The target was a winged helix-turn-helix domain-containing protein from Bacillota.

Target sequence: MLECGQPSPADDGMTFGELTIYQKSRRVVCAGQEVQLTPKEFDILFFLSQNPGVVFTKEQLYQAVWMEPYYTADSNIMAFIRKLRKKIEPNPDAPQYILTVWGIGYQFSDRL

Starting nanobody, numbered sequentially rather than by an antibody scheme: QVQLQESGGGLVQAGGSLRLSCKASGITLSSYMTTWYRQAPGKERELVALILENGIILTVDSVKGRFTISRDNVQNTVYLEMNNLKPEDTAVYYCNANSFRRGESYWGQGTQVTVSS

Modelled complex:
Amino acid sequence: MLECGQPSPADDGMTFGELTIYQKSRRVVCAGQEVQLTPKEFDILFFLSQNPGVVFTKEQLYQAVWMEPYYTADSNIMAFIRKLRKKIEPNPDAPQYILTVWGIGYQFSDRL
Amino acid sequence: QVQLQESGGGLVQAGGSLRLSCKASGITLSSYMTTWYRQAPGKERELVALILENGIILTVDSVKGRFTISRDNVQNTVYLEMNNLKPEDTAVYYCNANSFRRGESYWGQGTQVTVSS
């Protein structure tokens, strides 16, 4: 398979259920509709989606996306996750893409 | 052409050490997020450690204190130093170089690590 130890000759969109993420053009399509994300919203979504099923703490997610030591990530990360869910989740109160693991952090679903 | 070549795997006894290398050609790794993943037989690929463009490191809890990721910009190589190895560390280890801004993702072929009890 191309992903298991093989170089990828093309970078097409990555699809998870009805969500498609295009890294090169920084575009997101949800249920056939393009969704406008801010730069940080896209970076959070992309980072999480690269590692489905992995739980990242707020500190880890902040460091990966902002490329800075952790400062006030609790308020920043939660606000960005809330806004992102409103844009991509069919029901933001019962998310299916970006899951909360309470007391630990966030994870991109591996059950789509 | 872009190539990532993993090396340094092998058979080692529990408690032993190995150093994996991911040498790149066609790209400069200091401009990419470089990640080590591993995949054991019958399991999904899992994150082990990553190093960002700016040198910030993330390591998963299961290997924290035992594994260290580092980058040598002169050799254009990212390393994974693995100490106090356990049989559960047995897997094929892959490196990935990714850039959000360039829309690029590259994978190596993988290197086998086998830890005997």

Every structure and binding outcome here was a computed prediction, and nothing was measured.

Trial 1 introduced S99->L/F100->Y into the binder's CDR3, and the variant scored below the starting design, which served as the first reference. Originally, the backbone of S99 hydrogen-bonded to target Q23, while F100 lay against target D43, F46 and F47. The variant could not be placed reliably, so its contacts were unknown. A tyrosine hydroxyl may have been awkward beside the target's phenylalanines, but either mutation could have been responsible.

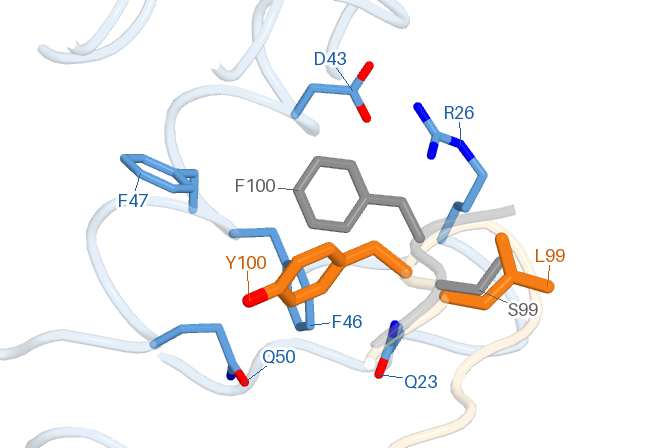
S99->L/F100->Y laid onto the reference pose, with old side chains in gray, new ones in orange and target residues, including Q23, D43, F46 and F47, in blue. Each close-up shows one of several predicted models, with close polar atoms joined by dashes; the text follows the consensus of the predictions, so the two can differ.

Trial 2, N98->H/F100->S, underperformed the reference in silico. Binder N98 had formed a hydrogen bond with target Q23, and no dependable pose emerged to show what replaced it. Serine is too small and polar to cover an aromatic patch as phenylalanine does, a plausible cost that could not be separated from the effect of the histidine.

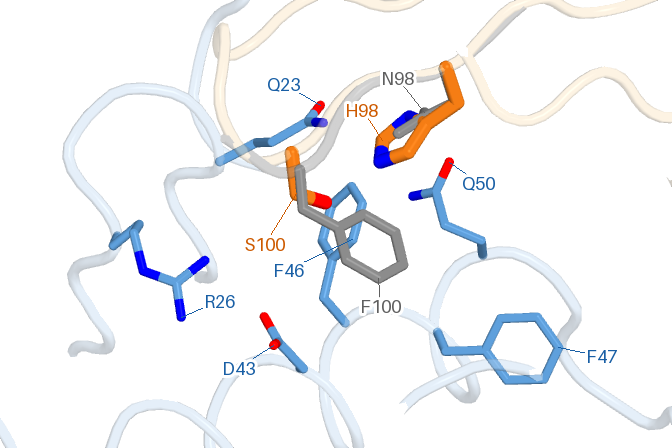
N98->H/F100->S laid onto the reference pose, near target Q23, D43, F46 and F47.

In trial 3, L58->I in CDR2 was predicted to bind far more tightly, and the variant became the reference. Both leucine and isoleucine rested against target Q60, so the contacts did not explain the size of the gain. Isoleucine has the same volume but branches closer to the backbone, which favors a β-strand conformation and may have steadied this part of the binder.

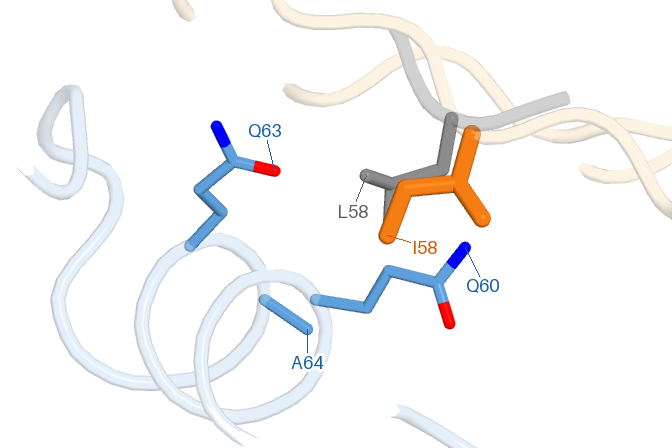
L58->I beside target Q60, Q63 and A64.

Trial 4 added L50->I/F100->I and scored above the reference, so both mutations were carried forward with I58. At CDR2 position 50, isoleucine kept leucine's contact with target F47. At position 100, it preserved the packing against target D43, F46 and F47 and the backbone hydrogen bond to target R26 that F100 made in the preceding reference, while also reaching target F42. A branched aliphatic side chain may have nestled among these helical residues better than a flat ring, although neither mutation was tested alone.

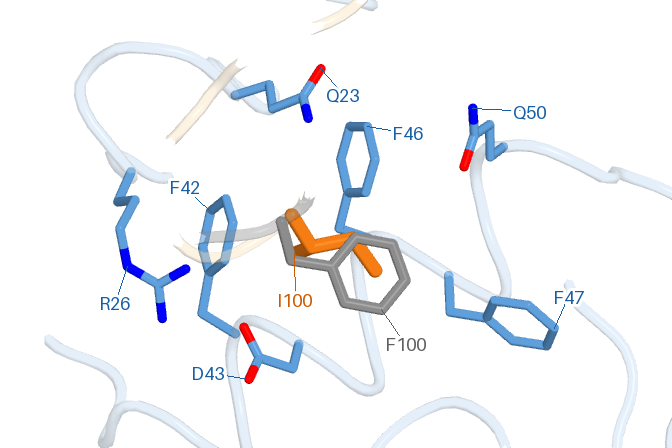
F100->I among target R26, F42, D43, F46 and F47.

With N98->E, trial 5 scored far below the new reference. The glutamate still hydrogen-bonded to target Q23, and it added a hydrogen bond to target Q50 and packing against target F46. Next door, however, binder S99 lost its backbone bond to Q23. The longer side chain may have displaced the loop or brought a charge into partly buried surroundings, costs that extra contacts need not repay.

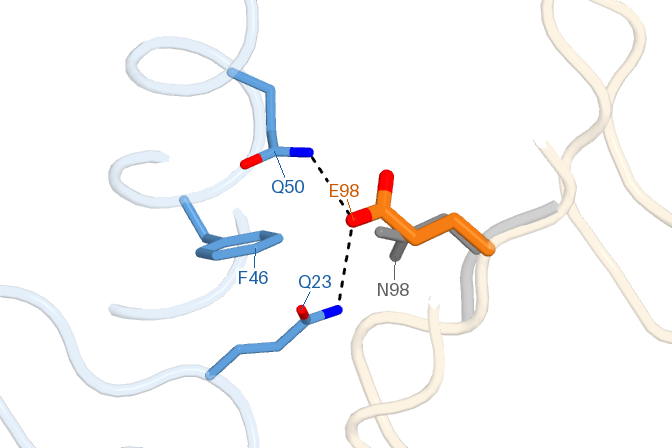
N98->E with target Q23, F46 and Q50.

Trial 6 tested L52->I in CDR2, which scored about level with the reference and was not kept. Either side chain packed against target Q63 and A64, suggesting that this part of the surface was indifferent to where the branch sat.

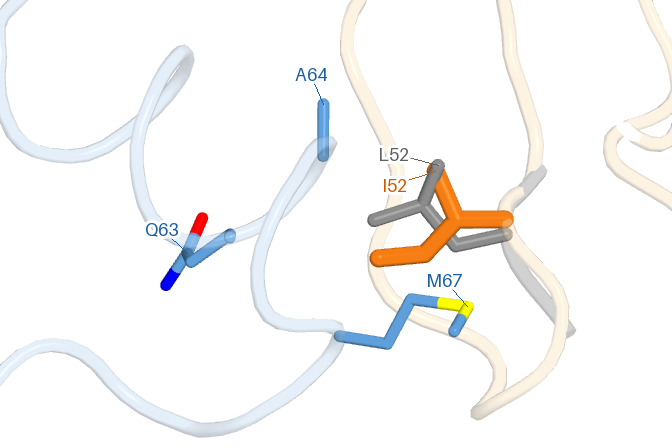
L52->I next to target Q63, A64 and M67.

The mutation in trial 7, I50->Q, was predicted to bind far more weakly. Binder I50 had packed against target F47, whereas glutamine only grazed the ring, and the binder's framework residue L47 also lost its contact with target V54. A polar amide gives up favorable interactions with water when buried, so it was probably a poor substitute for a hydrocarbon here.

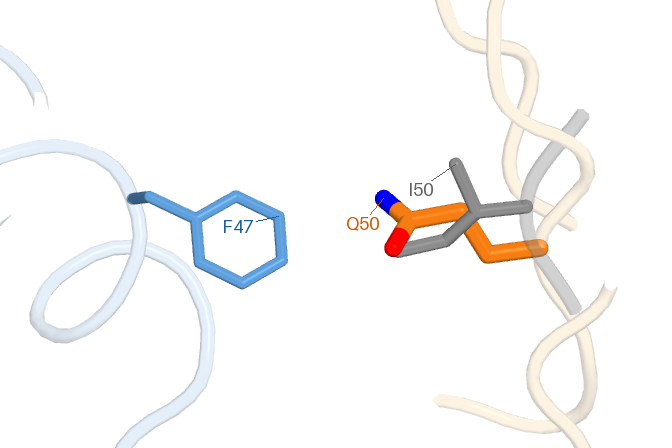
Binder I50->Q facing target F47.

Trial 8, L52->V, left predicted binding essentially unchanged, and leucine stayed. The smaller valine touched target A64 and M67 instead of Q63 and A64. Together with the isoleucine result, this suggested that several aliphatic shapes could serve equally well at position 52.

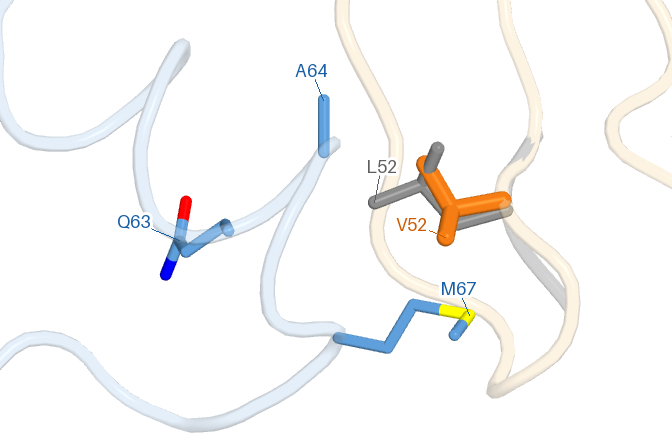
L52->V alongside target Q63, A64 and M67.

In trial 9, I50->Y underperformed the reference in silico by a wide margin. Tyrosine packed against target F47 just as isoleucine had, so the contacts offered no clear explanation. Its bulk or its hydroxyl may have been hard to accommodate. Taken with glutamine, it pointed to a preference for a compact, nonpolar residue at this position.

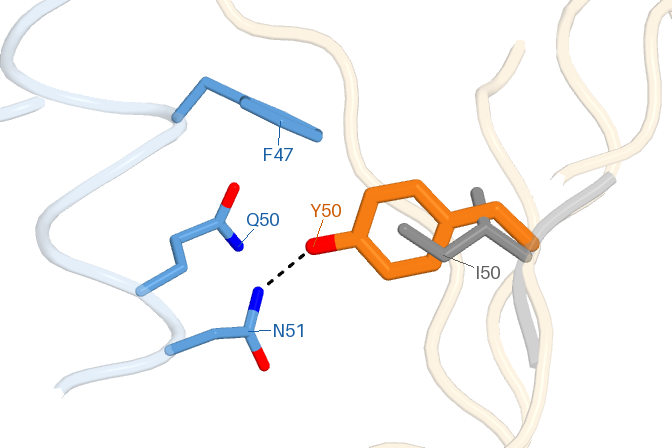
Binder I50->Y near target F47, Q50 and N51.

Trial 10 made T34->V in CDR1 and scored on a par with the reference, which was retained. Neither residue had a persistent contact with the target. Exchanging a hydroxyl for a methyl group preserves the side chain's shape, and here it apparently mattered little to the interface.

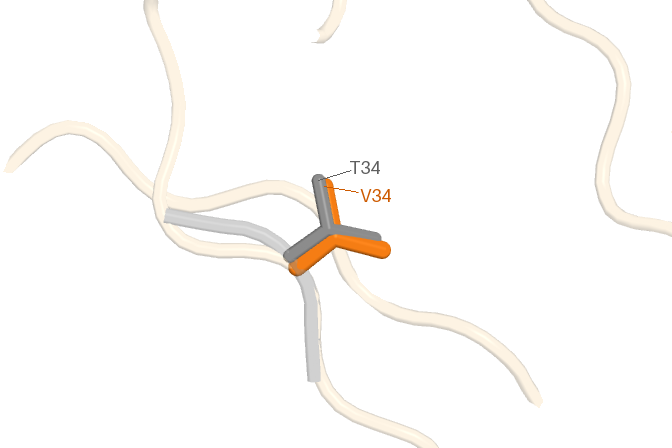
T34->V, with no target residue close enough to be drawn.

Trial 11 combined L52->R/S99->V and scored far below the reference. Where leucine had met target Q63 and A64, arginine lay against A64 and M67 and hydrogen-bonded to the A64 backbone. Binder V99 kept the backbone bond to target Q23. Elsewhere in CDR3, I100 lost both its bond to target R26 and its contact with target F42, and E104 lost its backbone bond to target Q23. This loosening of CDR3 plausibly outweighed the new bond, though either mutation could have caused it.

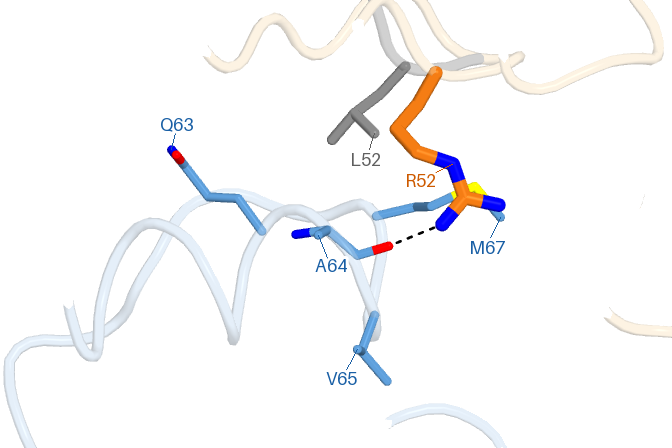
L52->R beside target Q63, A64, V65 and M67.

For trial 12, I56->W/E104->G was predicted to bind about as tightly as the reference and was not adopted. In CDR2, I56 had touched target Q63, and tryptophan extended that coverage over M67, E68 and P69. In CDR3, glycine gave up the backbone bond to target Q23 and barely reached that residue. Binder N98 gained contact with target F46, while I100 lost target F42. Gains and losses may have cancelled, or both mutations may have mattered little.

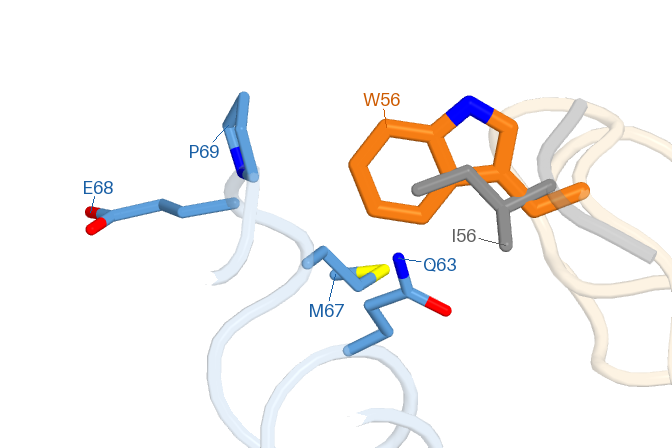
I56->W with target Q63, M67, E68 and P69.

Trial 13, E104->W/S105->Y, was predicted to bind more weakly. In the reference, E104 bonded through its backbone to target Q23, which S105 only brushed. Tryptophan instead lay against target P7 and K24, and tyrosine packed against target S8 and formed a backbone hydrogen bond with it. The pose shifted, and binder I100 lost target F42. The new contacts near the target's N-terminus may have drawn the binder out of a better fit.

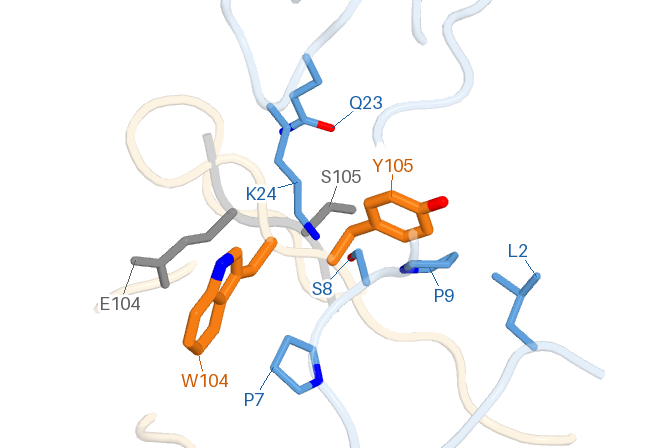
E104->W/S105->Y near target P7, S8, Q23 and K24.

The pair L52->D/I100->M in trial 14 greatly underperformed the reference in silico. Aspartate only skimmed target Q63 and M67, giving up leucine's packing, although binder M33 now reached target A64. Methionine at 100 retained the backbone bond to target R26 and the contacts with D43 and F46, but lost F42 and F47. Binder S99 also lost its bond to target Q23. Both mutations reduced nonpolar packing at their own positions, so either might have contributed.

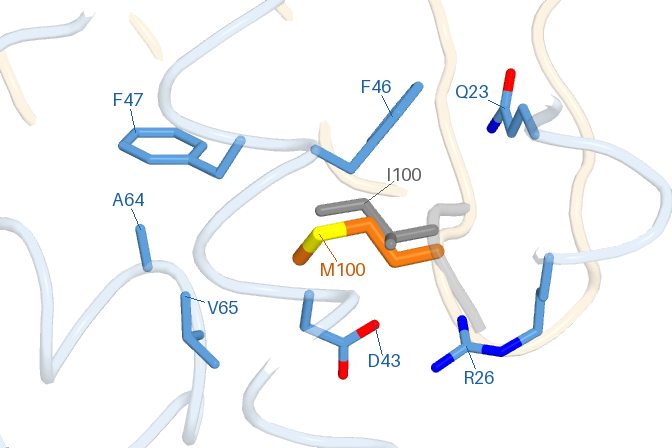
I100->M among target Q23, R26, D43, F46 and F47.

Trial 15 introduced I58->N and scored far below the reference. In that reference, I58 was seated against target F56 as well as Q60, whereas the variant yielded no trustworthy pose. Asparagine is polar and lacks the β-branch. Since leucine had also scored far below isoleucine here, both shape and hydrophobicity probably mattered.

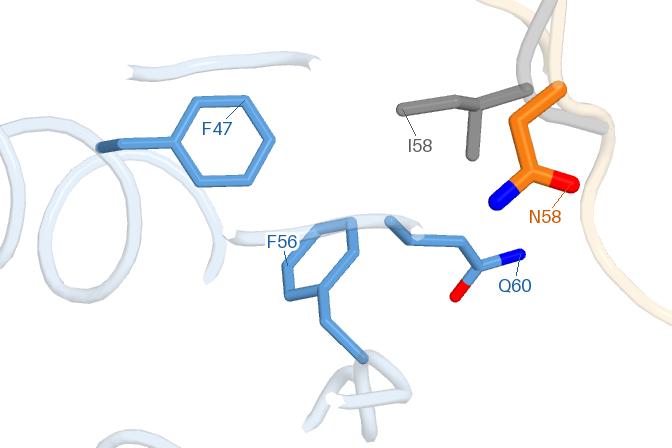
I58->N laid onto the reference pose, beside target F47, F56 and Q60.

In trial 16, G103->Y in CDR3 was predicted to bind much more weakly. Glycine had made only glancing contact with target Q23 and K24, while tyrosine packed against both and against R26. Meanwhile, binder N98 lost its hydrogen bond to Q23, and I100 lost target F42. The loop may have needed glycine's small size or backbone freedom to seat its other residues.

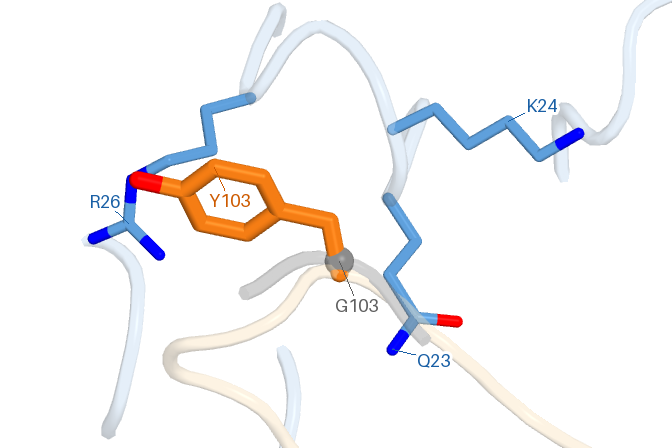
G103->Y next to target Q23, K24 and R26.

Trial 17 paired N98->T/G103->R and scored below the reference. Threonine touched target F46 in place of asparagine's bond to target Q23. Arginine, reaching further than glycine, packed against target K24 and R26 and hydrogen-bonded to the K24 backbone, but this placed its positive charge near that of R26. Binder I100 again lost target F42. Charge repulsion and the missing Q23 bond were both plausible costs.

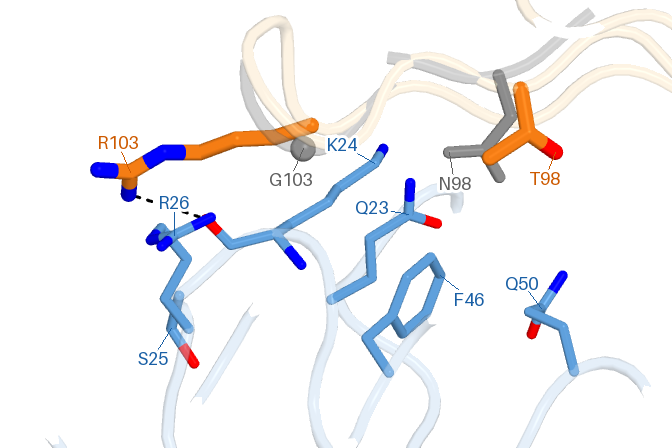
N98->T/G103->R with target Q23, K24, R26 and F46.

With N54->S/G103->K, trial 18 underperformed heavily in silico. In CDR2, N54 had hydrogen-bonded to the backbone of target M67, whereas the shorter serine made no lasting contact. Lysine settled against target K24 and R26, and binder N98 lost its bond to target Q23, as it had with tyrosine at 103. That repetition suggested that a large side chain there disturbed CDR3, although the serine's share of the loss was unknown.

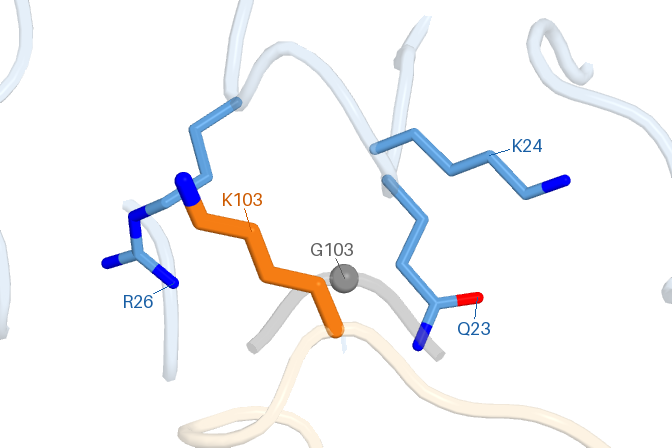
G103->K beside target Q23, K24 and R26.

Trial 19 tested N98->H alone, and it scored far below the reference. Histidine kept a hydrogen bond to target Q23 and added packing against target F46 and Q50, so the contacts did not account for the drop. As with glutamate, a larger side chain may have fitted poorly even while preserving the bond.

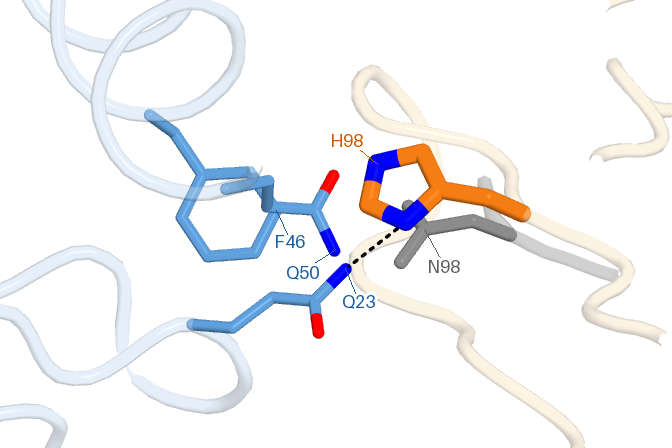
N98->H near target Q23, F46 and Q50.

The best design overall was the reference established in trial 4, carrying L50->I/L58->I/F100->I. It was predicted to bind far more tightly than the starting nanobody, and its interface was modelled with moderate confidence.

Final sequence: QVQLQESGGGLVQAGGSLRLSCKASGITLSSYMTTWYRQAPGKERELVAIILENGIIITVDSVKGRFTISRDNVQNTVYLEMNNLKPEDTAVYYCNANSIRRGESYWGQGTQVTVSS

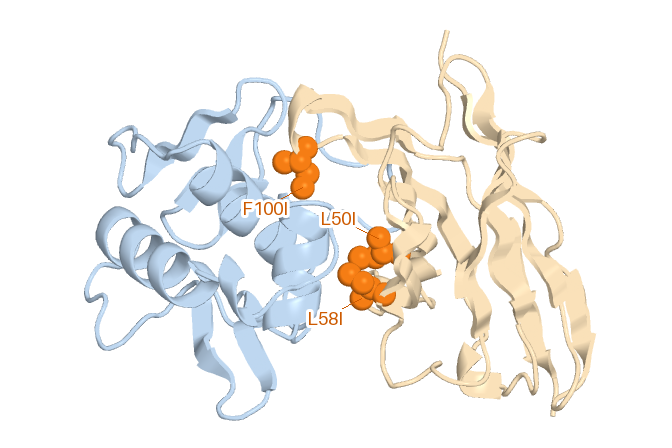
The whole final complex, with the target in pale blue, the binder in pale orange and the side chains changed by L50->I/L58->I/F100->I as orange spheres.

Against this target, the predictions favored compact, branched hydrophobic side chains facing its phenylalanines: binder I58 on target F56 and Q60, I50 on target F47, and I100 on target F42, D43, F46 and F47. The evidence was clearest for I58, since I50 and I100 were only shown to help as a pair. Around them, the best model placed binder M33 on target F47 and framework L47 on target V54 and F56, with framework Y37 hydrogen-bonded to target N51. Binder position 52, near target A64, accepted leucine, isoleucine or valine.

The predictions also favored keeping the polar contacts intact: asparagine at binder position 98 bonded to target Q23, and backbone bonds from binder S99 to target Q23 and from I100 to target R26, with glycine retained at 103. The bond from binder N54 to the target M67 backbone looked worth keeping, though it was never tested alone. The changes to avoid were polar residues at binder positions 50 and 58, and bulkier ones at 50, 98 and 103. Charges at 52 and aromatic residues at 104 and 105 were also disfavored, but only in paired mutations. Added contacts often accompanied weaker predicted binding, so the models favored a close fit at the existing interface over a longer reach.